The starting design is a 73-residue helical minibinder, and it has no dependable resting place on its target, a bacterial thymidylate kinase. Every structure here is a computer model, and every binding outcome is a prediction drawn from such models, not a measurement.

Target sequence: MPFIVFEGIDGCGKSTQIERLSGELRSLGISFILTREPGGTPLAEEIRRLLLKTQGEPPVPKTELLLYEAGRAQHVDTVINPALKDKKWVISDRFDSSTIAFQAAGRKLKPRDILNLNKYATSGLVPDLTILLDITTEESSRRMGKRANSTGVARDRFEVEKRDFYERVRKSYLQQAKKNSKRWLVIDGTLDVKKVSGLILAAFKRKKWLR

Starting design: MSSAEAAKILSDFQSFIERALAGEDDGDKAEAQRLGKALVENPSLYHSLAERHSGDDDDPEQNPFYILERAMD

A model of the two together, with the target as the first chain:
Amino acid sequence: MPFIVFEGIDGCGKSTQIERLSGELRSLGISFILTREPGGTPLAEEIRRLLLKTQGEPPVPKTELLLYEAGRAQHVDTVINPALKDKKWVISDRFDSSTIAFQAAGRKLKPRDILNLNKYATSGLVPDLTILLDITTEESSRRMGKRANSTGVARDRFEVEKRDFYERVRKSYLQQAKKNSKRWLVIDGTLDVKKVSGLILAAFKRKKWLR
Amino acid sequence: MSSAEAAKILSDFQSFIERALAGEDDGDKAEAQRLGKALVENPSLYHSLAERHSGDDDDPEQNPFYILERAMD
């Protein structure tokens, strides 16, 4: 049964498409689980809370990376692999490609370290398909509520830093997709919601996962 | 920046977002600008928060970065 991962920057439409796909799978009587990273198990959700609530000593970037990878190891071993062995589809909101995009490209941590940690944490599990919902950083800003007439030095600096970070993240996703085009599907996230869903279902039919 | 200062900025950011989501005191422009400046001046902290909140929700009313950005106006 396929292991499917959704990736993309803010505003790309992952939640909408996961919800629509879940509705389609239910209507077809297909057994599946929905999961997410970070999180997806009781222990991994505790790790997620630790990452989100940093009262006291904040973690250094290396510690953050290791916490993401620890949650992934628990998630793969106790949720993803067991569900796949039980012949269920697994649909994940983010996976190890997010760590490459955000930690290596966005945060500029060493890519080789992340690739080695991902291989260890996943026990070599690779998604059958990674779906990148691709939008530009400009479209992301527009969808997330950028005001056309906003001014101010602090606001401008905040927006520029956000844009530059997400530009590195998006570029990483596109480079990952190009390197492994057989296991990646890049979809223009500016397309109509129904058209995006149709492209996903068409890809599943080509893979012979749906009739 | 010291570890204590970073922890304070994170705590203040979390408190600001929680109040904004609860519909309390979401128009405190001066605090939003202080937090926005502090985050921009500390890129590692900024990028960590951007990653933590990326993709949690496609709804911009629920995304902490866009909540803060709008409040800075």
């Amino acid at each position: 049964m396929p292991f499917i991962v959704f990736e993309g920057i803010d505003g790309c439409g992952k939640s909408t498409q996961i919800e629509r796909l879940s509705g389609e799978l239910r209507s077809l009587g297909i057994s599946f689980i929905l999961t997410r990273e970070p999180g997806g198990t009781p222990l991994a959700e505790e790790i997620r809370r630790l990452l989100l609530k940093t009262q006291g000593e904040p973690p250094v970037p290396k510690t953050e990376l290791l916490l993401y990878e620890a949650g992934r190891a628990q998630h793969v071993d106790t949720v993803i692999n067991p569900a796949l062995k039980d012949k269920k589809w697994v649909i994940s909101d983010r996976f190890d490609s997010s760590t490459i995009a955000f930690q290596a490209a966005g945060r500029k941590l060493k890519p080789r370290d992340i690739l080695n940690l991902n291989k260890y944490a996943t026990s070599g599990l690779v998604p059958d398909l990674t779906i990148l919902l691709d939008i530009t950083t400009e479209e992301s800003s527009r969808r997330m509520g950028k005001r056309a007439n906003s001014t101010g030095v602090a606001r401008d600096r905040f927006e520029v830093e956000k844009r530059d970070f997400y530009e590195r993240v998006r570029k990483s996703y596109l480079q990952q997709a190009k390197k492994n085009s057989k296991r990646w599907l890049v979809i223009d996230g500016t397309l109509d919601v129904k058209k995006v869903s149709g492209l996903i279902l068409a890809a599943f039919k080509r893979k012979k996962w749906l009739r | 920046m010291s570890s204590a200062e970073a922890a304070k900025i994170l705590s203040d950011f979390q408190s600001f977002i929680e109040r904004a989501l609860a519909g309390e005191d979401d128009g405190d422009k001066a605090e939003a600008q202080r937090l926005g400046k502090a985050l921009v001046e500390n890129p590692s902290l900024y990028h960590s928060l951007a990653e933590r909140h990326s993709g949690d929700d496609d709804d911009p009313e629920q995304n902490p970065f866009y909540i803060l950005e709008r409040a800075m106006d």

Each mutant is built on the current lead, the best design so far, and compared with it. Swaps are always in the binder.

Q: Is binding lost with Y46→I?

A: No, predicted binding is about the same. The swap trades an aromatic ring in helix 3 for a smaller, branched side chain. Neither version docks convincingly, so there are no contacts to compare. The starting design remains the lead.

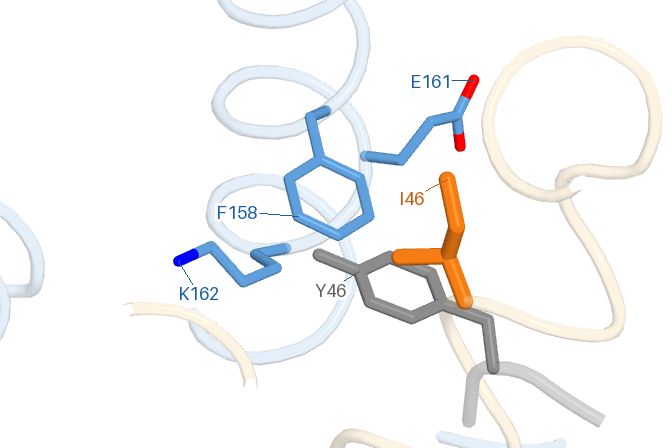
Y46→I near target F158, E161 and K162, with the old side chain gray, the new one orange and target residues blue, as in all close-ups. The close-ups each come from a single predicted structure, whose polar contacts are dashed; some don't hold up in repeat predictions, and the text doesn't count them.

Q: Would you keep the V40→L + S54→D mutant or drop it?

A: Drop it; predicted binding suffers. One swap enlarges a hydrophobic side chain in helix 2, and the other puts a negative charge in a loop. The placement is still uncertain, so contacts cannot explain the decline.

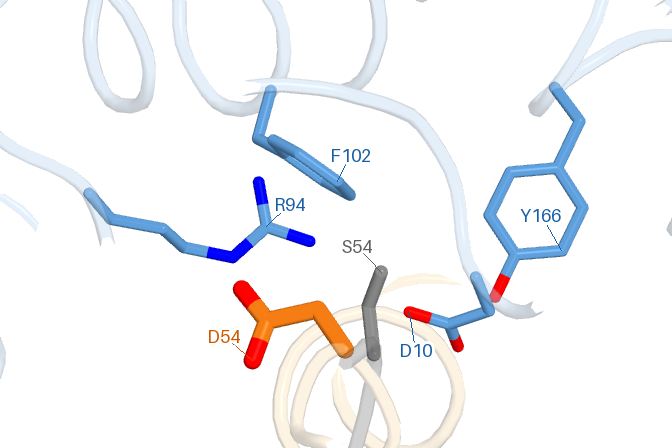
S54→D with target D10, R94, F102 and Y166.

Q: Would H47→G make the binder better?

A: Probably, yes, and by a wide margin. The binder now settles into a definite position, with its G47, in helix 3, just grazing target F102 and F165. Glycine has no side chain to offer, so the likely benefit is room: histidine may have kept the helix from lying against this aromatic patch. This mutant becomes the lead.

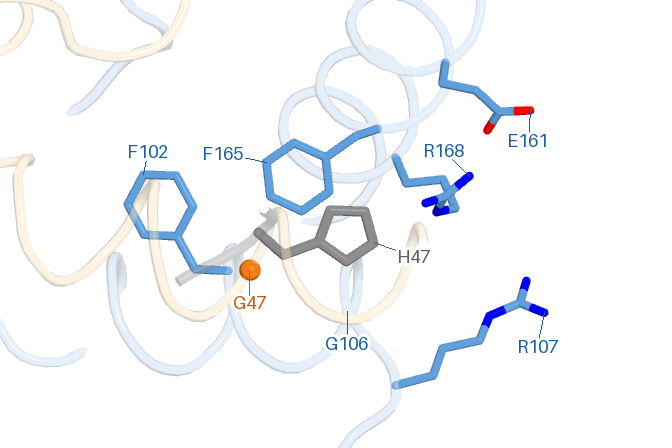
H47→G with target F102, G106, R107 and F165.

Q: Is binding lost with S44→Y?

A: Yes, predicted binding declines steeply. The binder's S44, also in helix 3, lightly brushes target G106. With tyrosine there, the model no longer places the binder reliably. A bulky ring probably cannot fit where the helix passes so close. The serine stays.

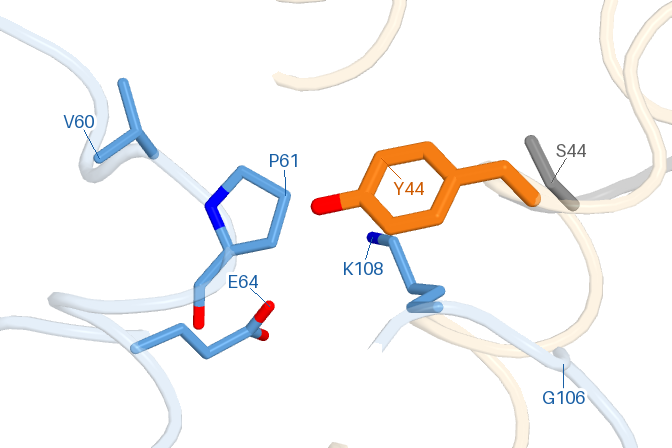
S44→Y, overlaid on the earlier design's pose, with target E64, G106 and K108.

Q: Would you keep the Y46→I mutant or drop it, this time with G47 in place?

A: Keep it; predicted binding improves. Tyrosine rests against target F158, E161, K162 and F165, and isoleucine holds all but K162. The backbone of binder S44 gains a hydrogen bond to target K108, while a few contacts elsewhere lapse. The compact side chain may seat better among the phenylalanines, though the contacts alone do not settle this. A swap that was neutral earlier can count once the binder has a pose. The lead now carries G47 and I46.

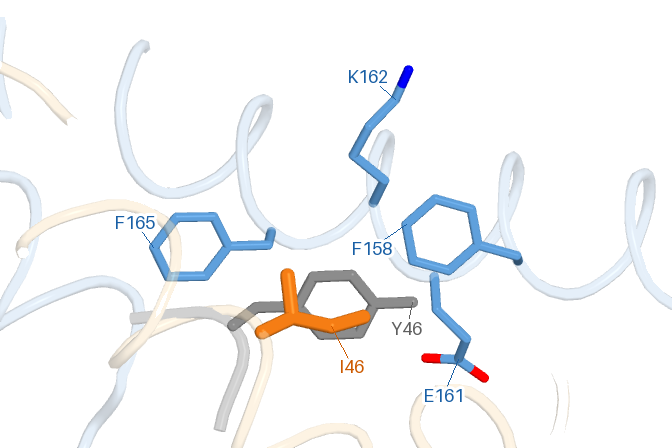
Y46→I with target F158, E161, K162 and F165.

Q: Would N63→F + D73→Q make the binder better?

A: Probably not; predicted binding looks much worse. At binder loop position 63, phenylalanine lies against target D10, M144 and Y166 but cannot make asparagine's hydrogen bond to D10. At the binder's tail, neutral glutamine gives up aspartate's salt bridges to target R147 and R155. Binder D57 also ends up close to the like charge of target D10. Either swap could be responsible, and neither is kept.

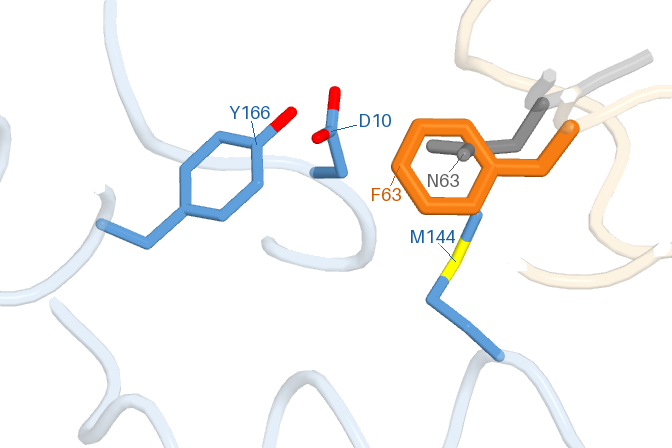
N63→F with target D10, M144 and Y166.

Q: Is binding lost with S44→E + E51→N?

A: Yes, it declines in the model. Binder E51, in helix 3, lies against target Y68 and F102 and hydrogen-bonds to T99 and Q103. The shorter asparagine retains only the F102 contact. At binder position 44, the backbone hydrogen bond to target K108 fades to a light touch. Lost reach at 51 is a plausible cause, but the swaps come together, and the lead stands.

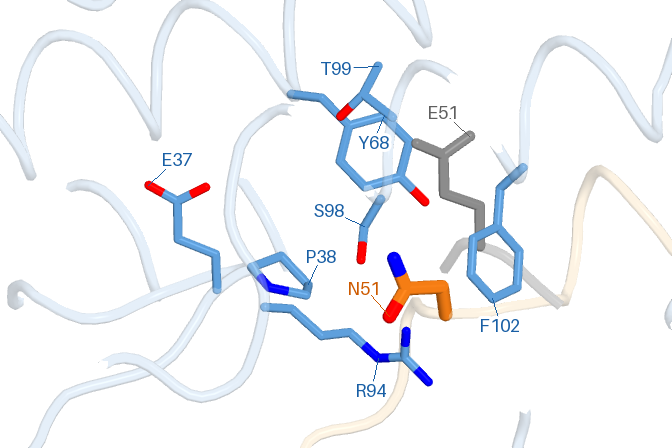
E51→N with target Y68, T99 and F102.

Q: Would you keep the D57→E mutant or drop it?

A: Drop it; computed binding suffers. Either acid in this binder loop forms salt bridges with target K14 and R94, but the longer glutamate also comes near the negative charges of target D10 and D93. Binder S54 loses its hold on target R94, and binder D56 its salt bridge to target R36. Among such mixed charges, length seems to matter as well as sign.

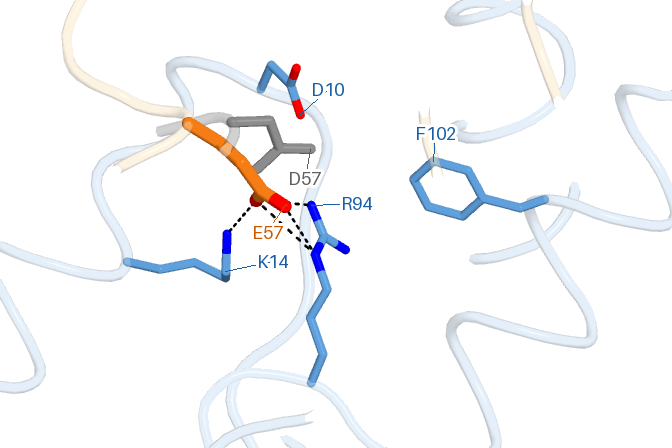
D57→E with target D10, K14 and R94.

Q: Would E51→R + Y66→R make the binder better?

A: Probably not; the prediction is worse. Arginine at binder position 51 still reaches target Y68, F102 and T99, but it loses the hydrogen bond to Q103 and brings a positive charge near target R72. In helix 4, binder Y66 lies against target S141 and M144 and hydrogen-bonds to K162; its replacement turns instead to the backbone of M144 and G145. Repulsion at 51 may contribute, though the effects cannot be separated. The lead is unchanged.

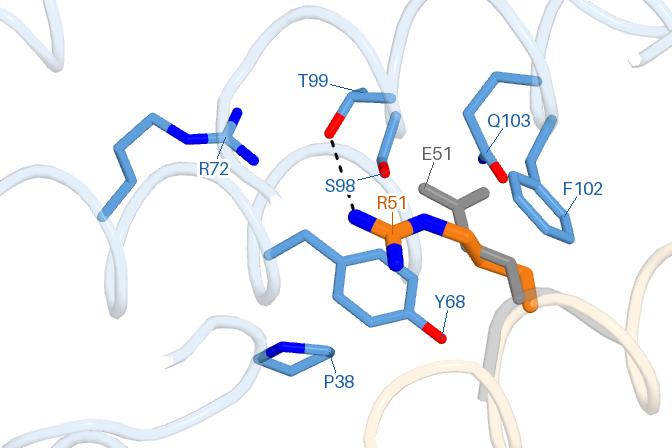
E51→R with target Y68, R72, T99, F102 and Q103.

Q: Is binding lost with S11→Q + V40→A?

A: No, the model predicts a gain. In helix 1, binder S11 hydrogen-bonds to the backbone of target T54. The longer glutamine lies along T54 and Q55 and bonds to the backbone of G56. In helix 2, alanine keeps valine's contacts with target R157 and F158, and neighboring binder E41 gains a salt bridge to R157. Better coverage of the target loop or a closer fit of helix 2 could each explain the gain. Both swaps join the lead.

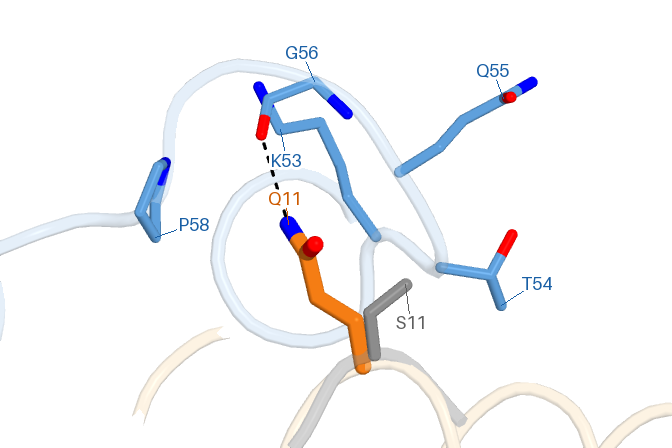
S11→Q with target T54, Q55 and G56.

Q: Would you keep the E51→Q mutant or drop it?

A: Drop it; predicted binding suffers badly. Glutamine is nearly the same shape as glutamate and still rests on target Y68 and F102, yet the hydrogen bonds to T99 and Q103 vanish. Farther off, binder Q14 and E41 lose polar contacts too. Because this swap comes alone, it is good evidence that the site wants the carboxylate, a strong hydrogen-bond acceptor, and that shape is not enough.

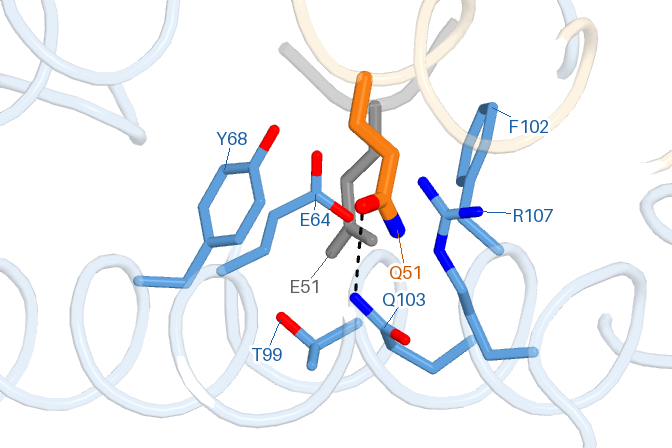
E51→Q with target Y68, T99, F102 and Q103.

Q: Would Q14→L + E51→R make the binder better?

A: Probably not; it looks far worse in the model. Binder Q14, in helix 1, hydrogen-bonds to the backbone of target L51, L52 and K53. Leucine still touches L52, but its hydrocarbon side chain cannot form those bonds. Arginine at binder position 51 again misses target Q103 and sits near R72. Both changes plausibly hurt, and the mutant is set aside.

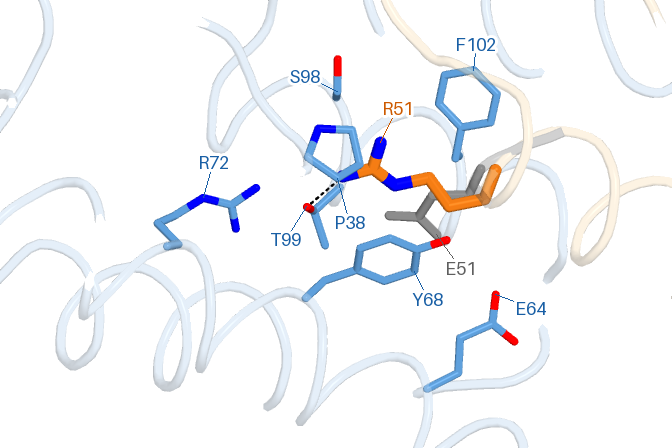
E51→R with target Y68, R72, T99 and F102.

Q: Is binding lost with E51→A + R52→K?

A: Yes, predicted binding falls sharply. Alanine at binder position 51 touches target R107 but gives up the hydrogen bonds to T99 and Q103. Next to it, binder R52 forms a salt bridge with target E64 and a hydrogen bond to the backbone of target L51. Lysine has the same charge but lacks arginine's broad bonding head, and it merely leans on L51. The blame cannot be divided, and the lead keeps both its residues.

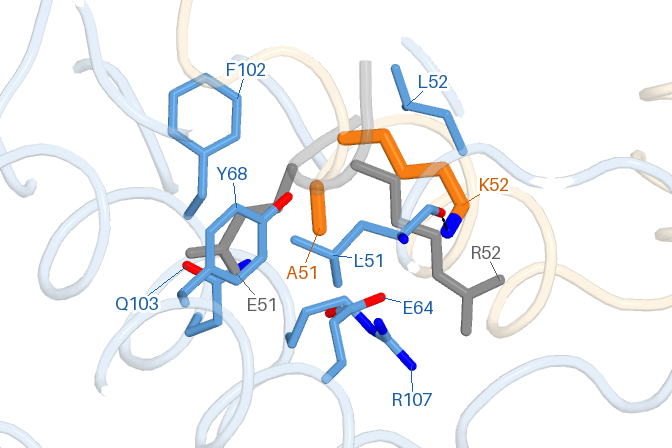
E51→A + R52→K with target L51, E64, Y68, F102, Q103 and R107.

Q: Would you keep the A50→V mutant or drop it?

A: Drop it; modeled binding is much weaker. In helix 3, valine meets target F102 and F165 just as alanine does, but distant binder Q14 loses its hydrogen bonds to the target backbone. The extra bulk may act as a wedge, nudging the binder enough to loosen helix 1.

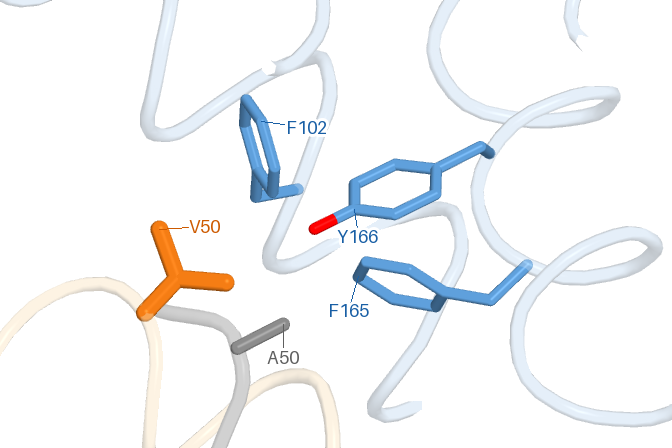
A50→V with target F102, F165 and Y166.

Q: Would I46→L + G47→E make the binder better?

A: Probably not; the predicted loss is large. Glutamate at binder position 47 forms salt bridges with target R107 and R168, which sounds attractive. But the whole binder shifts, leucine at 46 loses target F165, and binder Q11 comes away from target T54, Q55 and G56. This fits the idea that position 47 needs to be left empty, although the leucine may share the blame. The lead retains I46 and G47.

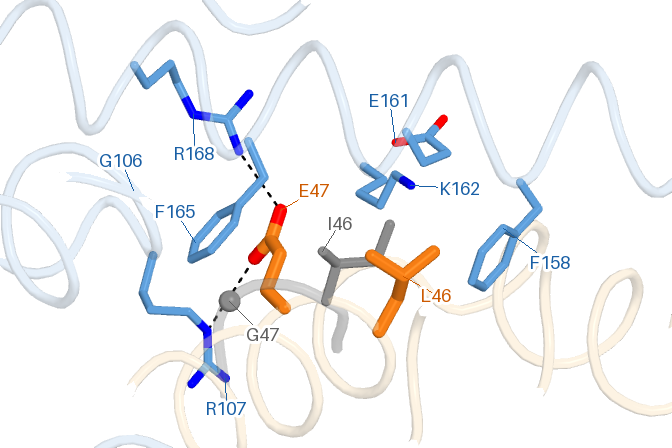
I46→L + G47→E with target R107, F158, F165 and R168.

Q: Is binding lost with Q14→G?

A: Yes, predicted binding declines. Without a side chain, binder position 14 gives up its hydrogen bonds to the backbone of target L51, L52 and K53 and only skims T54. Glycine also tends to destabilize helices. What suits a tight spot like 47 apparently does not suit a position that must reach across to the target, so Q14 stays.

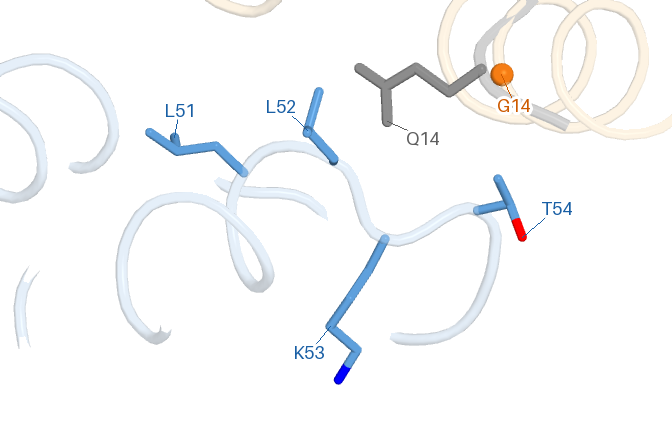
Q14→G with target L51, L52, K53 and T54.

Q: Would you keep the A50→L + P60→F mutant or drop it?

A: Drop it; predicted binding suffers heavily. Leucine at binder position 50 leaves target F102 and lies against K162, F165 and Y166, while binder E51 loses its hydrogen bond to target T99. At binder loop position 60, phenylalanine adds target G145 to proline's contact with M144. Crowding at 50 would agree with the valine result, but the loop swap may matter as well.

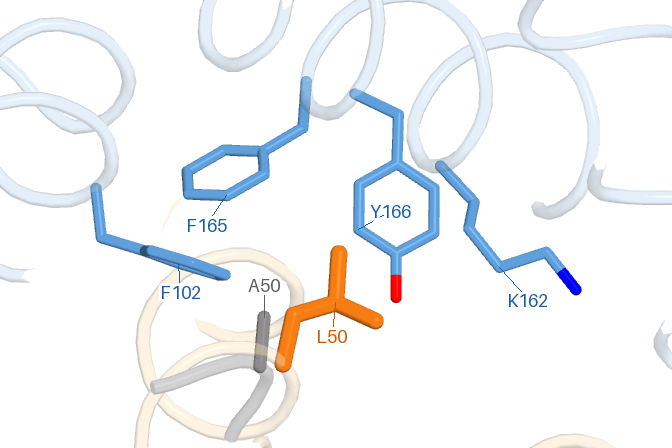
A50→L with target F102, K162, F165 and Y166.

Q: Would D73→E make the binder better?

A: Probably not; predicted binding looks about the same. The binder's terminal aspartate hydrogen-bonds to target S150 and forms a salt bridge with R155. Glutamate only rests against R155, while binder D58 gains a hydrogen bond to the backbone of target C12. The tail's exact contacts appear negotiable. The lead keeps D73.

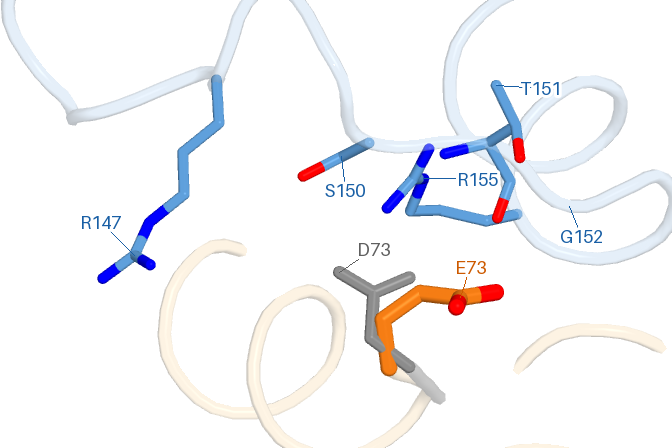
D73→E with target R147, S150 and R155.

The best design overall carries S11→Q + V40→A + Y46→I + H47→G. It is predicted to bind far better than the start, with a confidently modeled interface.

Final design: MSSAEAAKILQDFQSFIERALAGEDDGDKAEAQRLGKALAENPSLIGSLAERHSGDDDDPEQNPFYILERAMD

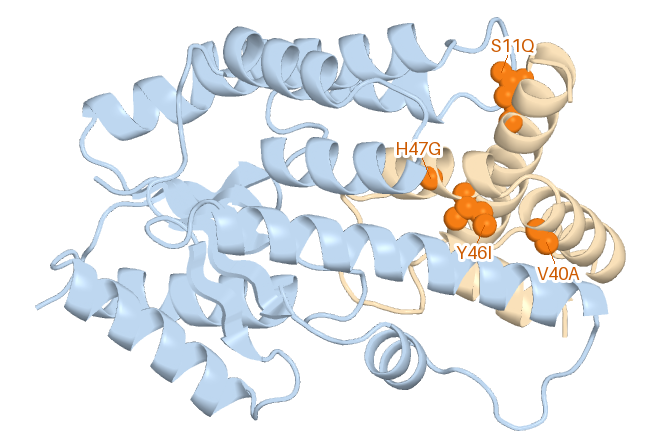
The final complex, with the target pale blue, the binder pale orange and the side chains that differ from the start as orange spheres.

For this target, the predictions favor a helix that lies close against its F102 and F165. On the binder, that means glycine at 47, alanine at 50, a small residue such as serine at 44, and isoleucine at 46 to meet target F158 and F165. The same helix needs glutamate at 51 for target T99 and Q103, and probably benefits from arginine at 52 for target E64.

Around that core, the models favor binder Q14 bonding to the backbone of target L51 through K53, and Q11 and A40, which were tested only together. The short acid at binder position 57 is preferred to the longer one. Binder helix 4 rounds out the interface, with F65, L68 and M72 against target F158 and Y66 against target M144, though none of these was tested alone.

The predictions argue against bulk at binder positions 44, 47 and 50, against removing or reversing the charge at 51, and against stripping the side chain from 14. Be wary, too, of any new contact that comes at the price of moving the binder off the ones it already has.